Target, a pyridoxamine 5'-phosphate oxidase family protein: MSTDQQPAVDLLARTDHGRVATTLGALPFLAPARHIVADERLLLRMPRSNGHHHACVDRVVAYGADNLDSAGPGDDLWSVQVIGTCEPHEPTAEQIERFGPARDAMVYLRIEPRLSTLHAADGGLERRFGPTL

Starting design, a 71-residue minibinder: DQALDILIASVFMYYDEYFRFSMALKKRLEKAKDVDPEKIKKIMERFRKRIAKSMQEFMKELEEEIEKMLE

Structure prediction before any mutation:
Amino acid sequence: MSTDQQPAVDLLARTDHGRVATTLGALPFLAPARHIVADERLLLRMPRSNGHHHACVDRVVAYGADNLDSAGPGDDLWSVQVIGTCEPHEPTAEQIERFGPARDAMVYLRIEPRLSTLHAADGGLERRFGPTL
Amino acid sequence: DQALDILIASVFMYYDEYFRFSMALKKRLEKAKDVDPEKIKKIMERFRKRIAKSMQEFMKELEEEIEKMLE
């Protein structure tokens, strides 16, 4: 079993948003979310009113984040996908502050990373982060 | 069942990544000095093949591990 999720988690810690891929019925969809990394776990925040969390809680989900639209000319381009179990989370006050302000009622989730993949390009496609999957 | 759902979701995420990453990389290459169009085509072809191979390997690992995740 691959346990080397640290490079993906390190990149996730540099960003604050991504999307969850899950299914509702037989249909896949992407749900936007804000995230932070705490204790090597991925914490998510999403609006309660969207109801997307119902398709995530108590399931295995895929979470993706990247710098593809925010990278500067000298930055590596990267993209990360993490697969993990997703559960409801009760955030601490510190965690709520790290997520930043919210206009509406929010739900919080926790993903335990179990598997990850990372792709990167630095002017060249040969740079690697962690072991090959 | 949930195992199939996870595979579908991961594939969906992969295609979102593949499309967006390809566009971002191509745009960067087209802005670089002294890179002709034929060289850009070769680099993009190598990139697309690498991503596809990486996805195949990732899906095999996911299939092997998925039952453990559902316990």

The site lay mainly on the target's β-strands and adjoining loops. Binder helix 1 ran from target V60 and T23, past A21, Q81 and the charged R19 and D66, to L68 and L77. Binder helix 2 covered target I83, L115, T117 and H119. All swaps were in the binder, and the starting design served as the first running best. Structures and binding effects alike were computed, not measured, and may be mistaken.

## Mutant 1

F21L shortened a side chain that spanned target L68, L77, W78, S79 and H119 to A121, and L25Y replaced a leucine resting on target L77. The pair was predicted to destabilize the complex strongly. L21 kept only target L77 and H119, Y25 lay against target A121, and binder S10 lost its hydrogen bond to target Q81. These losses may have mattered in this background, but neither swap could be blamed alone.

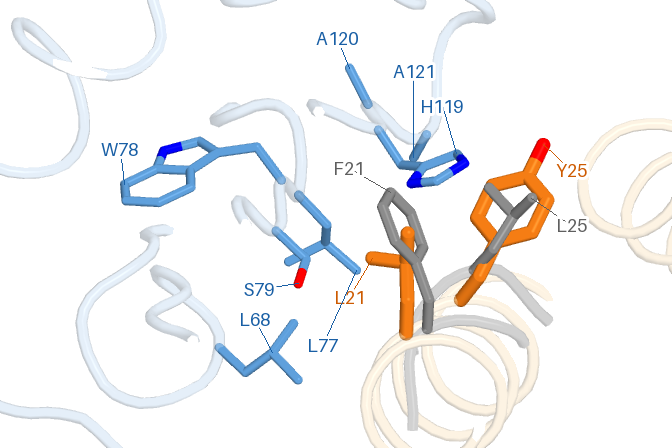
F21L and L25Y beside target L68, L77, W78, H119 and A121, with old side chains in gray, new ones in orange and target residues in blue. The close-ups each come from a single predicted structure, whose polar contacts are dashed; the text counts only contacts that most of the models share.

## Mutant 2

L25Y, at the contact with target L77, was combined with E61K, whose glutamate lay against target L115. This combination was predicted to stabilize the complex, and both swaps entered the running best. Y25 reached target L77 and A121, while K61 only grazed target L115. The larger ring may have covered more nonpolar surface, although the charge reversal could also have contributed.

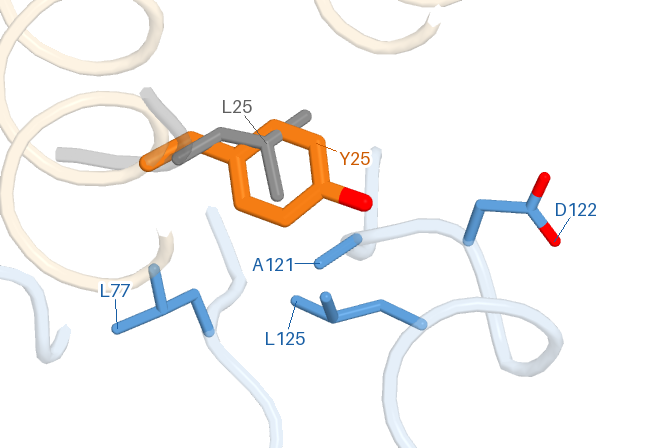
L25Y with target L77, A121, D122 and L125.

## Mutant 3

I8E put a charge where isoleucine met target P28, and F47V removed a ring that touched target A121. Strong destabilization of the complex was predicted. The binder could not be placed reliably, so its new contacts were unknown. A carboxylate beside proline and the loss of aromatic bulk were both plausible costs.

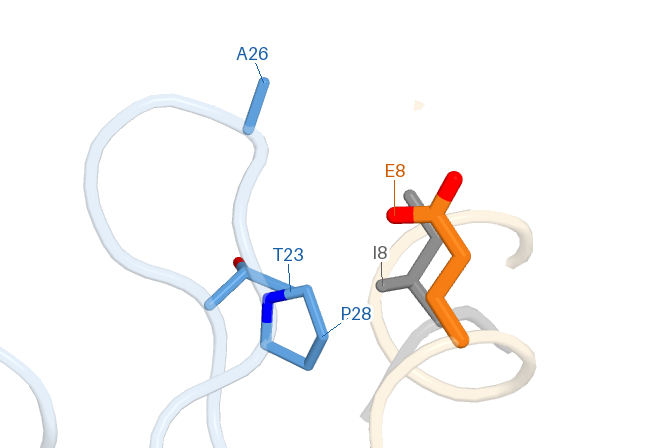
I8E near target T23, A26 and P28.

## Mutant 4

R28T replaced an arginine that hydrogen-bonded to the backbone of target G72 and D75 and leaned on L77. F58Y added a hydroxyl to the ring covering target I83 and L115 to T117. Together they were predicted to destabilize the complex severely, and no dependable binding geometry emerged. Threonine was probably too short to reach the loop, and the hydroxyl may have been awkward to bury.

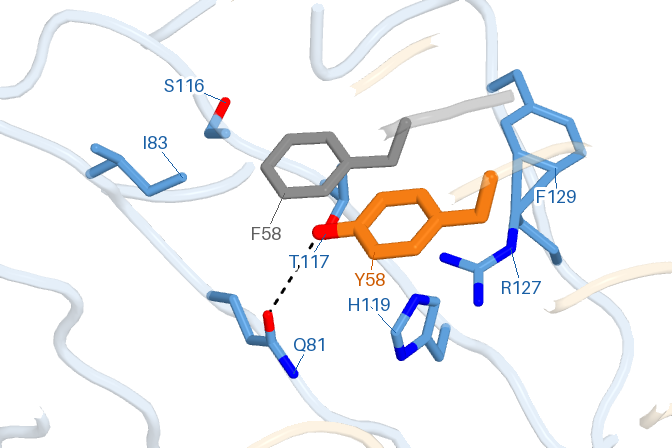
F58Y among target Q81, I83, S116, T117 and H119.

## Mutant 5

This mutant carried I6A, M13L and F21L. I6 had touched target V60; M13, target R19, A21, L30, A62's neighbors Y63 and G64, and Q81; and F21, the target surface around L77 and H119. The set was predicted to stabilize the complex and became part of the running best.

A6 still met target V60, L13 sat on target A21, A62, Y63 and Q81, and L21 retained target L77, W78 and H119. Binder Y14 gained contact with target T117 and a hydrogen bond to H119. Smaller side chains may have let helix 1 settle differently. Leucine at 21 was thus acceptable in this company, despite mutant 1.

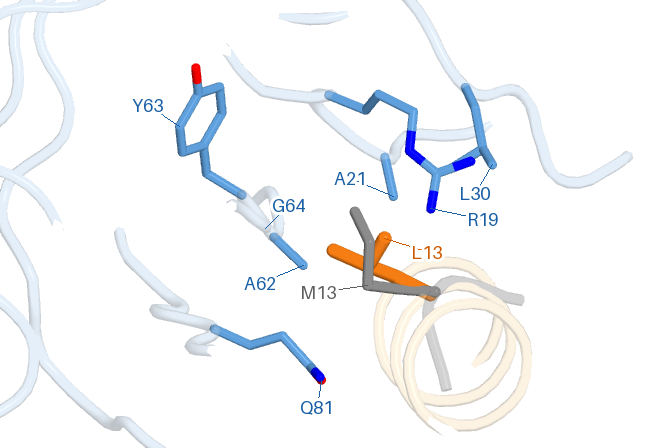
M13L surrounded by target R19, A21, L30, A62, Y63 and Q81.

## Mutant 6

R50K altered an arginine that hydrogen-bonded to the backbone of target A120 and A121 and formed a salt bridge with E126. L70F enlarged a contact with target V60. The mutant was predicted to destabilize the complex. F70 stayed on target V60, but K50 found no lasting partner. Charge alone seemed insufficient here, probably because lysine lacks arginine's broad array of hydrogen-bond donors.

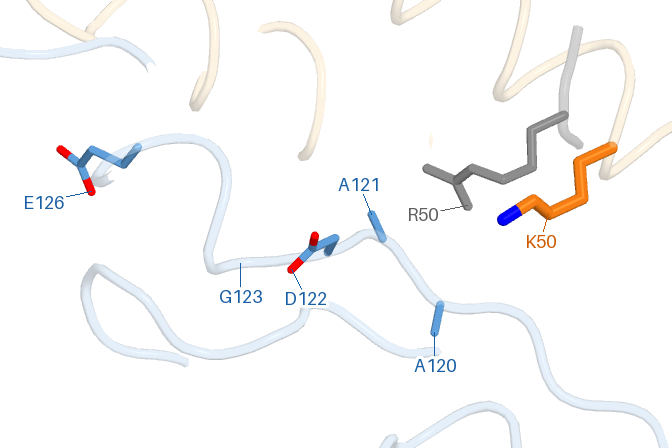
R50K beside target A120, A121 and E126.

## Mutant 7

The swaps were A9S, against target A21 and T22; L21M, against target L77, W78 and H119; and I51N, also against target H119. The prediction was a destabilized complex. S9 kept the same neighbors, M21 additionally reached target L68 and S79, and N51 hydrogen-bonded to target H119. Placing polar groups at two nonpolar contacts may have cost more in desolvation than the new interactions repaid.

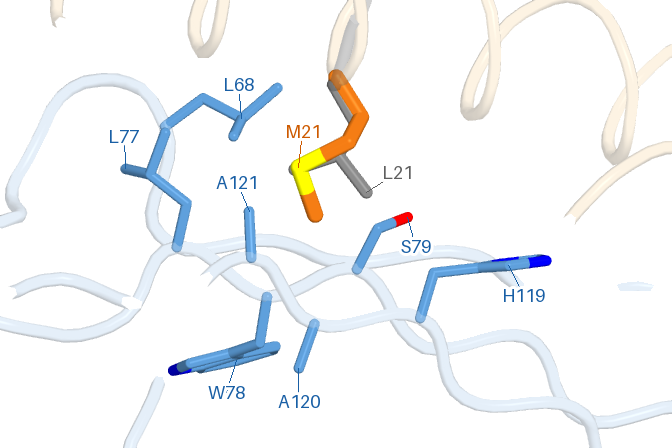
L21M with target L68, L77, W78, S79 and H119.

## Mutant 8

D5Y changed a residue touching target T23, D16E lengthened a salt-bridge partner of target R19, and K61I replaced a lysine with no persistent contact. Predicted stability of the complex was essentially unchanged, and the swaps were not kept. Y5 extended to target A26, E16 preserved the bridge and touched target L30, and I61 met target L133. The added contacts brought no apparent net benefit.

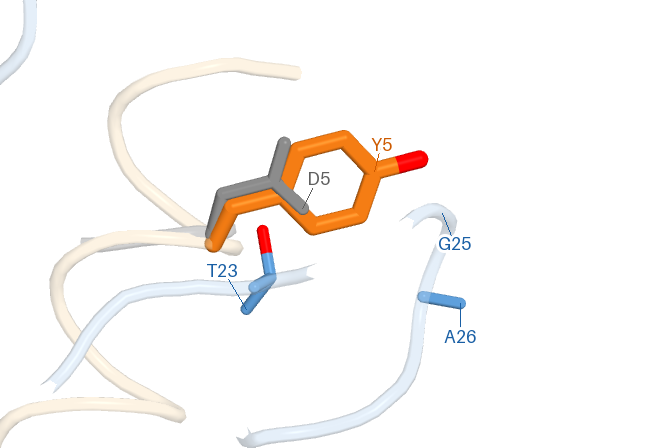
D5Y near target T23, G25 and A26.

## Mutant 9

D16S removed the charge paired with target R19, and R28L removed the group that bound the backbone of target G72 and D75. These swaps were predicted to destabilize the complex. S16 hydrogen-bonded to target R19, and L28 lay against target L77 and G123. Leucine could not replace the backbone hydrogen bonds, a likely cost, and binder R50 also lost its salt bridge to target E126.

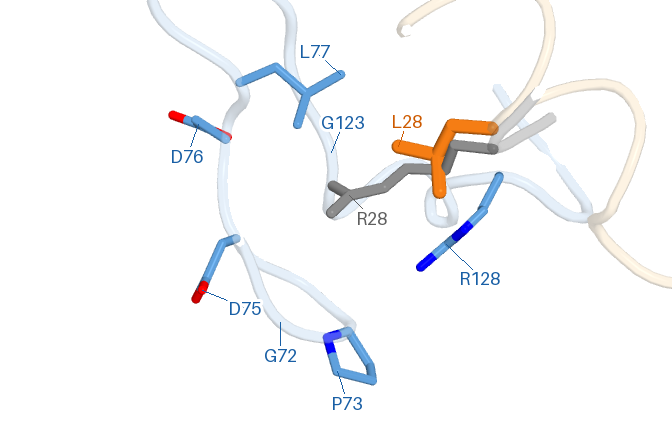
R28L with target G72, D75, L77 and G123.

## Mutant 10

R28A truncated the arginine holding the target's G72–D75 loop, and F47I replaced the ring on target A121. The complex was predicted to be greatly destabilized, with no trustworthy placement of the binder. Both positions had now fared badly with different partners, suggesting that the arginine's reach and the ring's size mattered, though neither was tested alone.

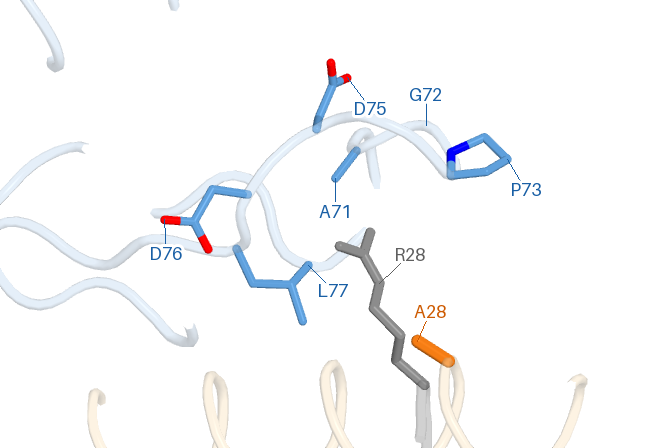
R28A laid onto the earlier design's pose, near target G72, P73, D75 and L77.

## Mutant 11

D5M altered the contact with target T23, while L13I rearranged the side chain seated on target A21, A62, Y63 and Q81. A large destabilization of the complex was predicted. M5 remained on target T23, I13 exchanged target Y63 for G64, and binder Y14 lost target T117 and its hydrogen bond to H119. Isoleucine branches next to the backbone, which may have shifted the helix at this closely fitted spot.

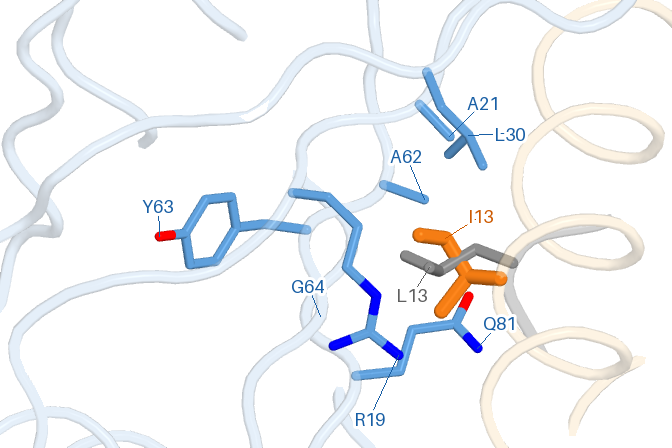
L13I among target A21, A62, Y63, G64 and Q81.

## Mutant 12

A6I and K61E restored two starting residues, replacing an alanine on target V60 and a lysine with no stable partner. The double reversion was predicted to destabilize the complex markedly. I6 still touched target V60, E61 only brushed target L115, and binder F47 lost target A121. Extra bulk at 6 or negative charge at 61 may have been responsible, but the contacts did not show which.

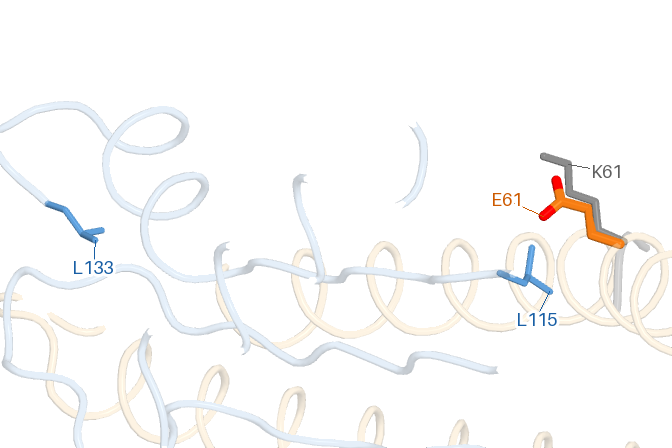
K61E near target L115 and L133.

## Mutant 13

E17R reversed a charge that paired with target R19, sat near D66, hydrogen-bonded to S79 and touched Q81. It came with E57D, at a position without regular contacts, and E65K, against target L115. The three were predicted to destabilize the complex substantially. R17 hydrogen-bonded to target S79 and T117, D57 remained free, and K65 stayed on target L115. Losing the salt bridge and bringing positive charge near target R19 probably outweighed the new bonds.

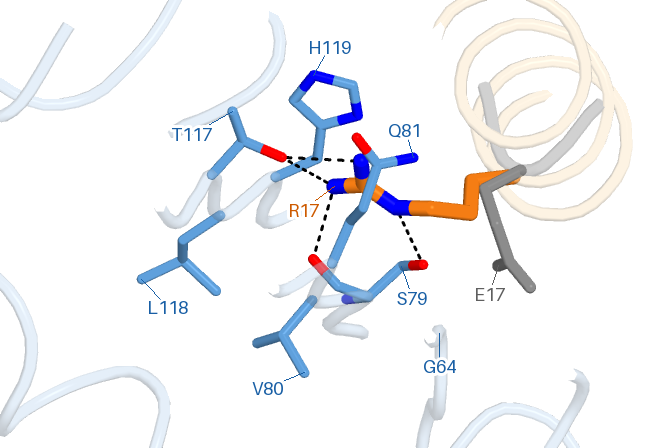
R17, from the E17R swap, with target S79, V80, Q81 and T117.

## Mutant 14

Y14V removed a ring that touched target T117 and hydrogen-bonded to H119, and D16V removed a salt bridge to target R19. The pair was predicted to stabilize the complex, and both valines joined the running best. V14 met target Q81 and V16 met target L30. Binder R20 gained target L68, and binder S54 gained target H119. Compact nonpolar contacts may have served better than the polar ones they replaced, though the credit could not be divided.

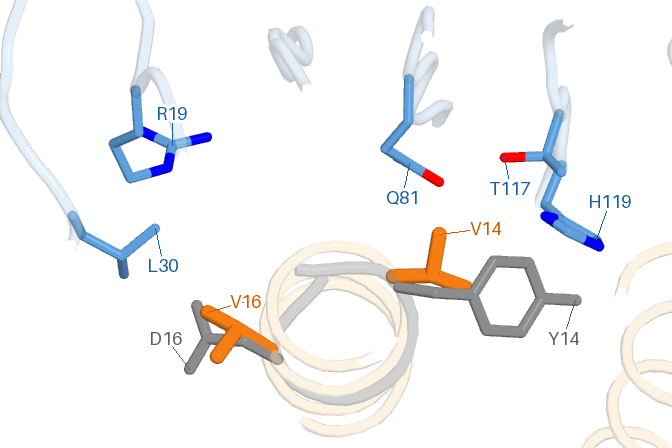
Y14V and D16V with target R19, L30, Q81, T117 and H119.

## Mutant 15

I8A trimmed a side chain on target T23 and P28, and E65T shortened one on target L115. The swaps were predicted to have little effect on the complex and were set aside. A8 made only a glancing contact with target P28, while T65 touched target R114 and L115. Either the isoleucine contributed little or the threonine compensated.

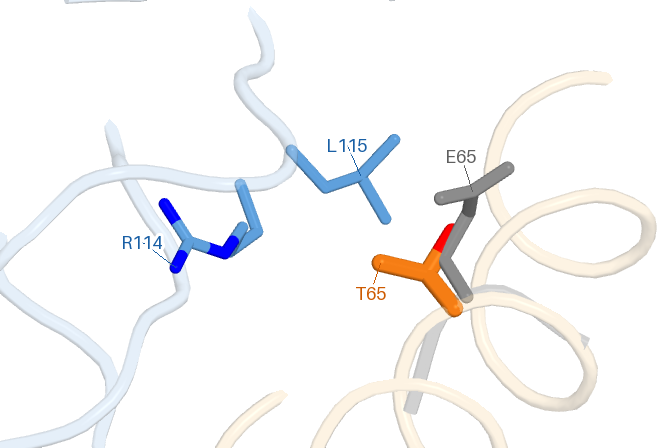
E65T beside target R114 and L115.

## Mutant 16

A6F placed a ring at the contact with target V60, and E57L replaced a glutamate that skimmed target P131 and T132. This mutant was predicted to destabilize the complex sharply. F6 reached target V60 and I83, L57 had no consistent partner, and binder M69 lost target I83 and G84. The ring may have crowded helix 2 away from that patch.

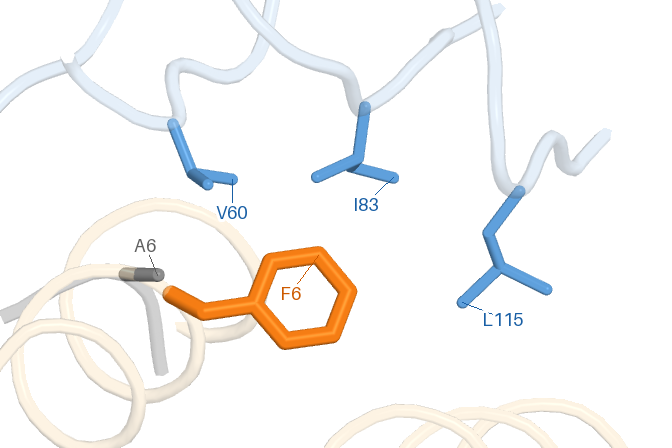
A6F with target V60, I83 and L115.

## Mutant 17

A6R put a long, charged side chain by target V60, and F12I reduced the ring lying on target P28 and L30. Here the prediction was a greatly destabilized complex. R6 approached the like-charged target R59, binder D5 lost its salt bridge to that arginine, and I12 kept only target P28. Repulsion and reduced nonpolar coverage were both likely contributors.

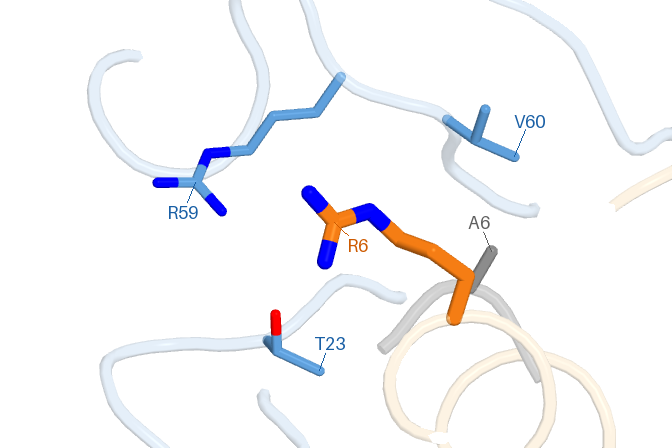
A6R near target T23, R59 and V60.

## Mutant 18

I8A, at target T23 and P28, was paired with E17D, which shortened the acid contacting target R19 and Q81. The complex was predicted to be about as stable as before, so the running best stood. A8 scarcely reached target P28, while D17 kept the salt bridge and hydrogen-bonded to target Q81. Negative charge seemed more important at 17 than side-chain length.

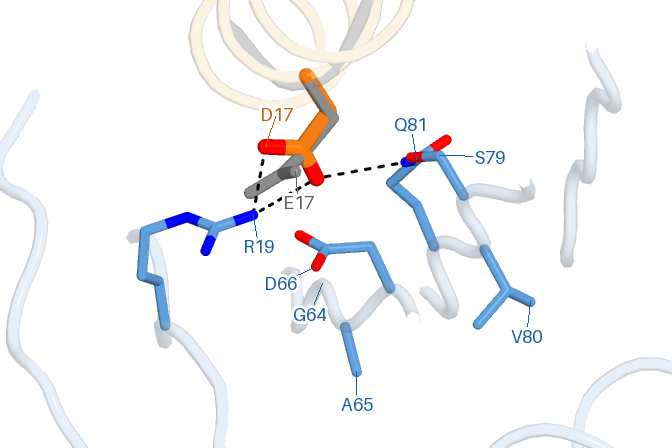
E17D with target R19, D66, S79 and Q81.

## Mutant 19

D1S changed a terminal residue with no sustained target contact, and I8A again cut back the side chain on target T23 and P28. No appreciable change in complex stability was predicted, and neither swap was retained. S1 remained unengaged, and A8 just grazed target P28. Similar outcomes with three different partners suggested that bulk at 8 was dispensable.

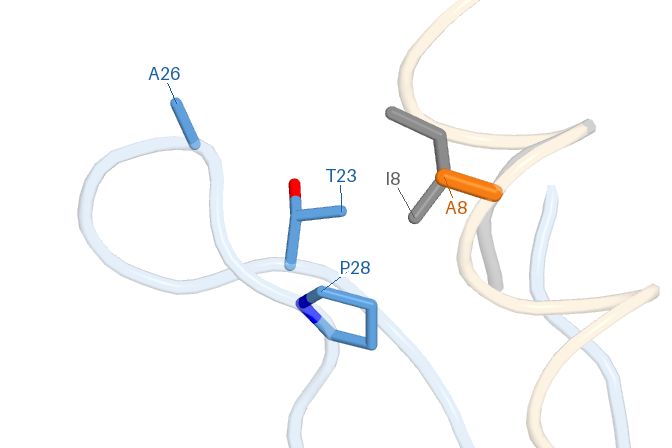
I8A beside target T23, A26 and P28.

## Overall best design

Mutant 14 was the best overall, carrying I6A, M13L, Y14V, D16V, F21L, L25Y and E61K. It was predicted to form a far more stable complex than the starting design, with a confidently modelled interface.

Final sequence: DQALDALIASVFLVYVEYFRLSMAYKKRLEKAKDVDPEKIKKIMERFRKRIAKSMQEFMKKLEEEIEKMLE

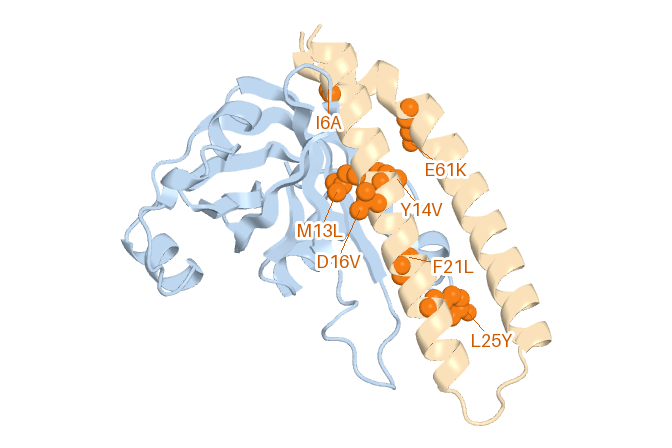
The whole final complex, with the target pale blue, the binder pale orange and side chains that differ from the start shown as orange spheres.

## What the predictions favored

Because swaps came in groups, these preferences remained inferences. Along binder helix 1, the predictions favored compact nonpolar residues: A6 against target V60, A9 against target A21 and T22, L13 between target A21 and Q81, V14 by target Q81, and V16 on target L30. Binder L21 covered target L77, W78 and H119, and I51 also met target H119. Aromatic rings bordered this surface, with binder F12 on target P28 and L30, Y25 and F47 on target A121, and F58 on target I83, L115 and T117.

The favored polar anchors were an acid at binder 17 facing target R19, binder R28 holding the backbone of target G72 and D75, and binder R50 engaging the target's A120–A121 backbone and E126. Binder positions 1 and 8 tolerated serine and alanine, respectively, and 61 accepted lysine or isoleucine.

The predictions argued against enlarging binder 6, β-branching at 13, positive charge at 17, acids at 8 or 61, polar residues at 9 and 51, a hydroxyl on 58, shrinking the rings at 12 or 47, and replacing either anchoring arginine. Close fit and well-placed charges appeared to matter more than simply adding contacts.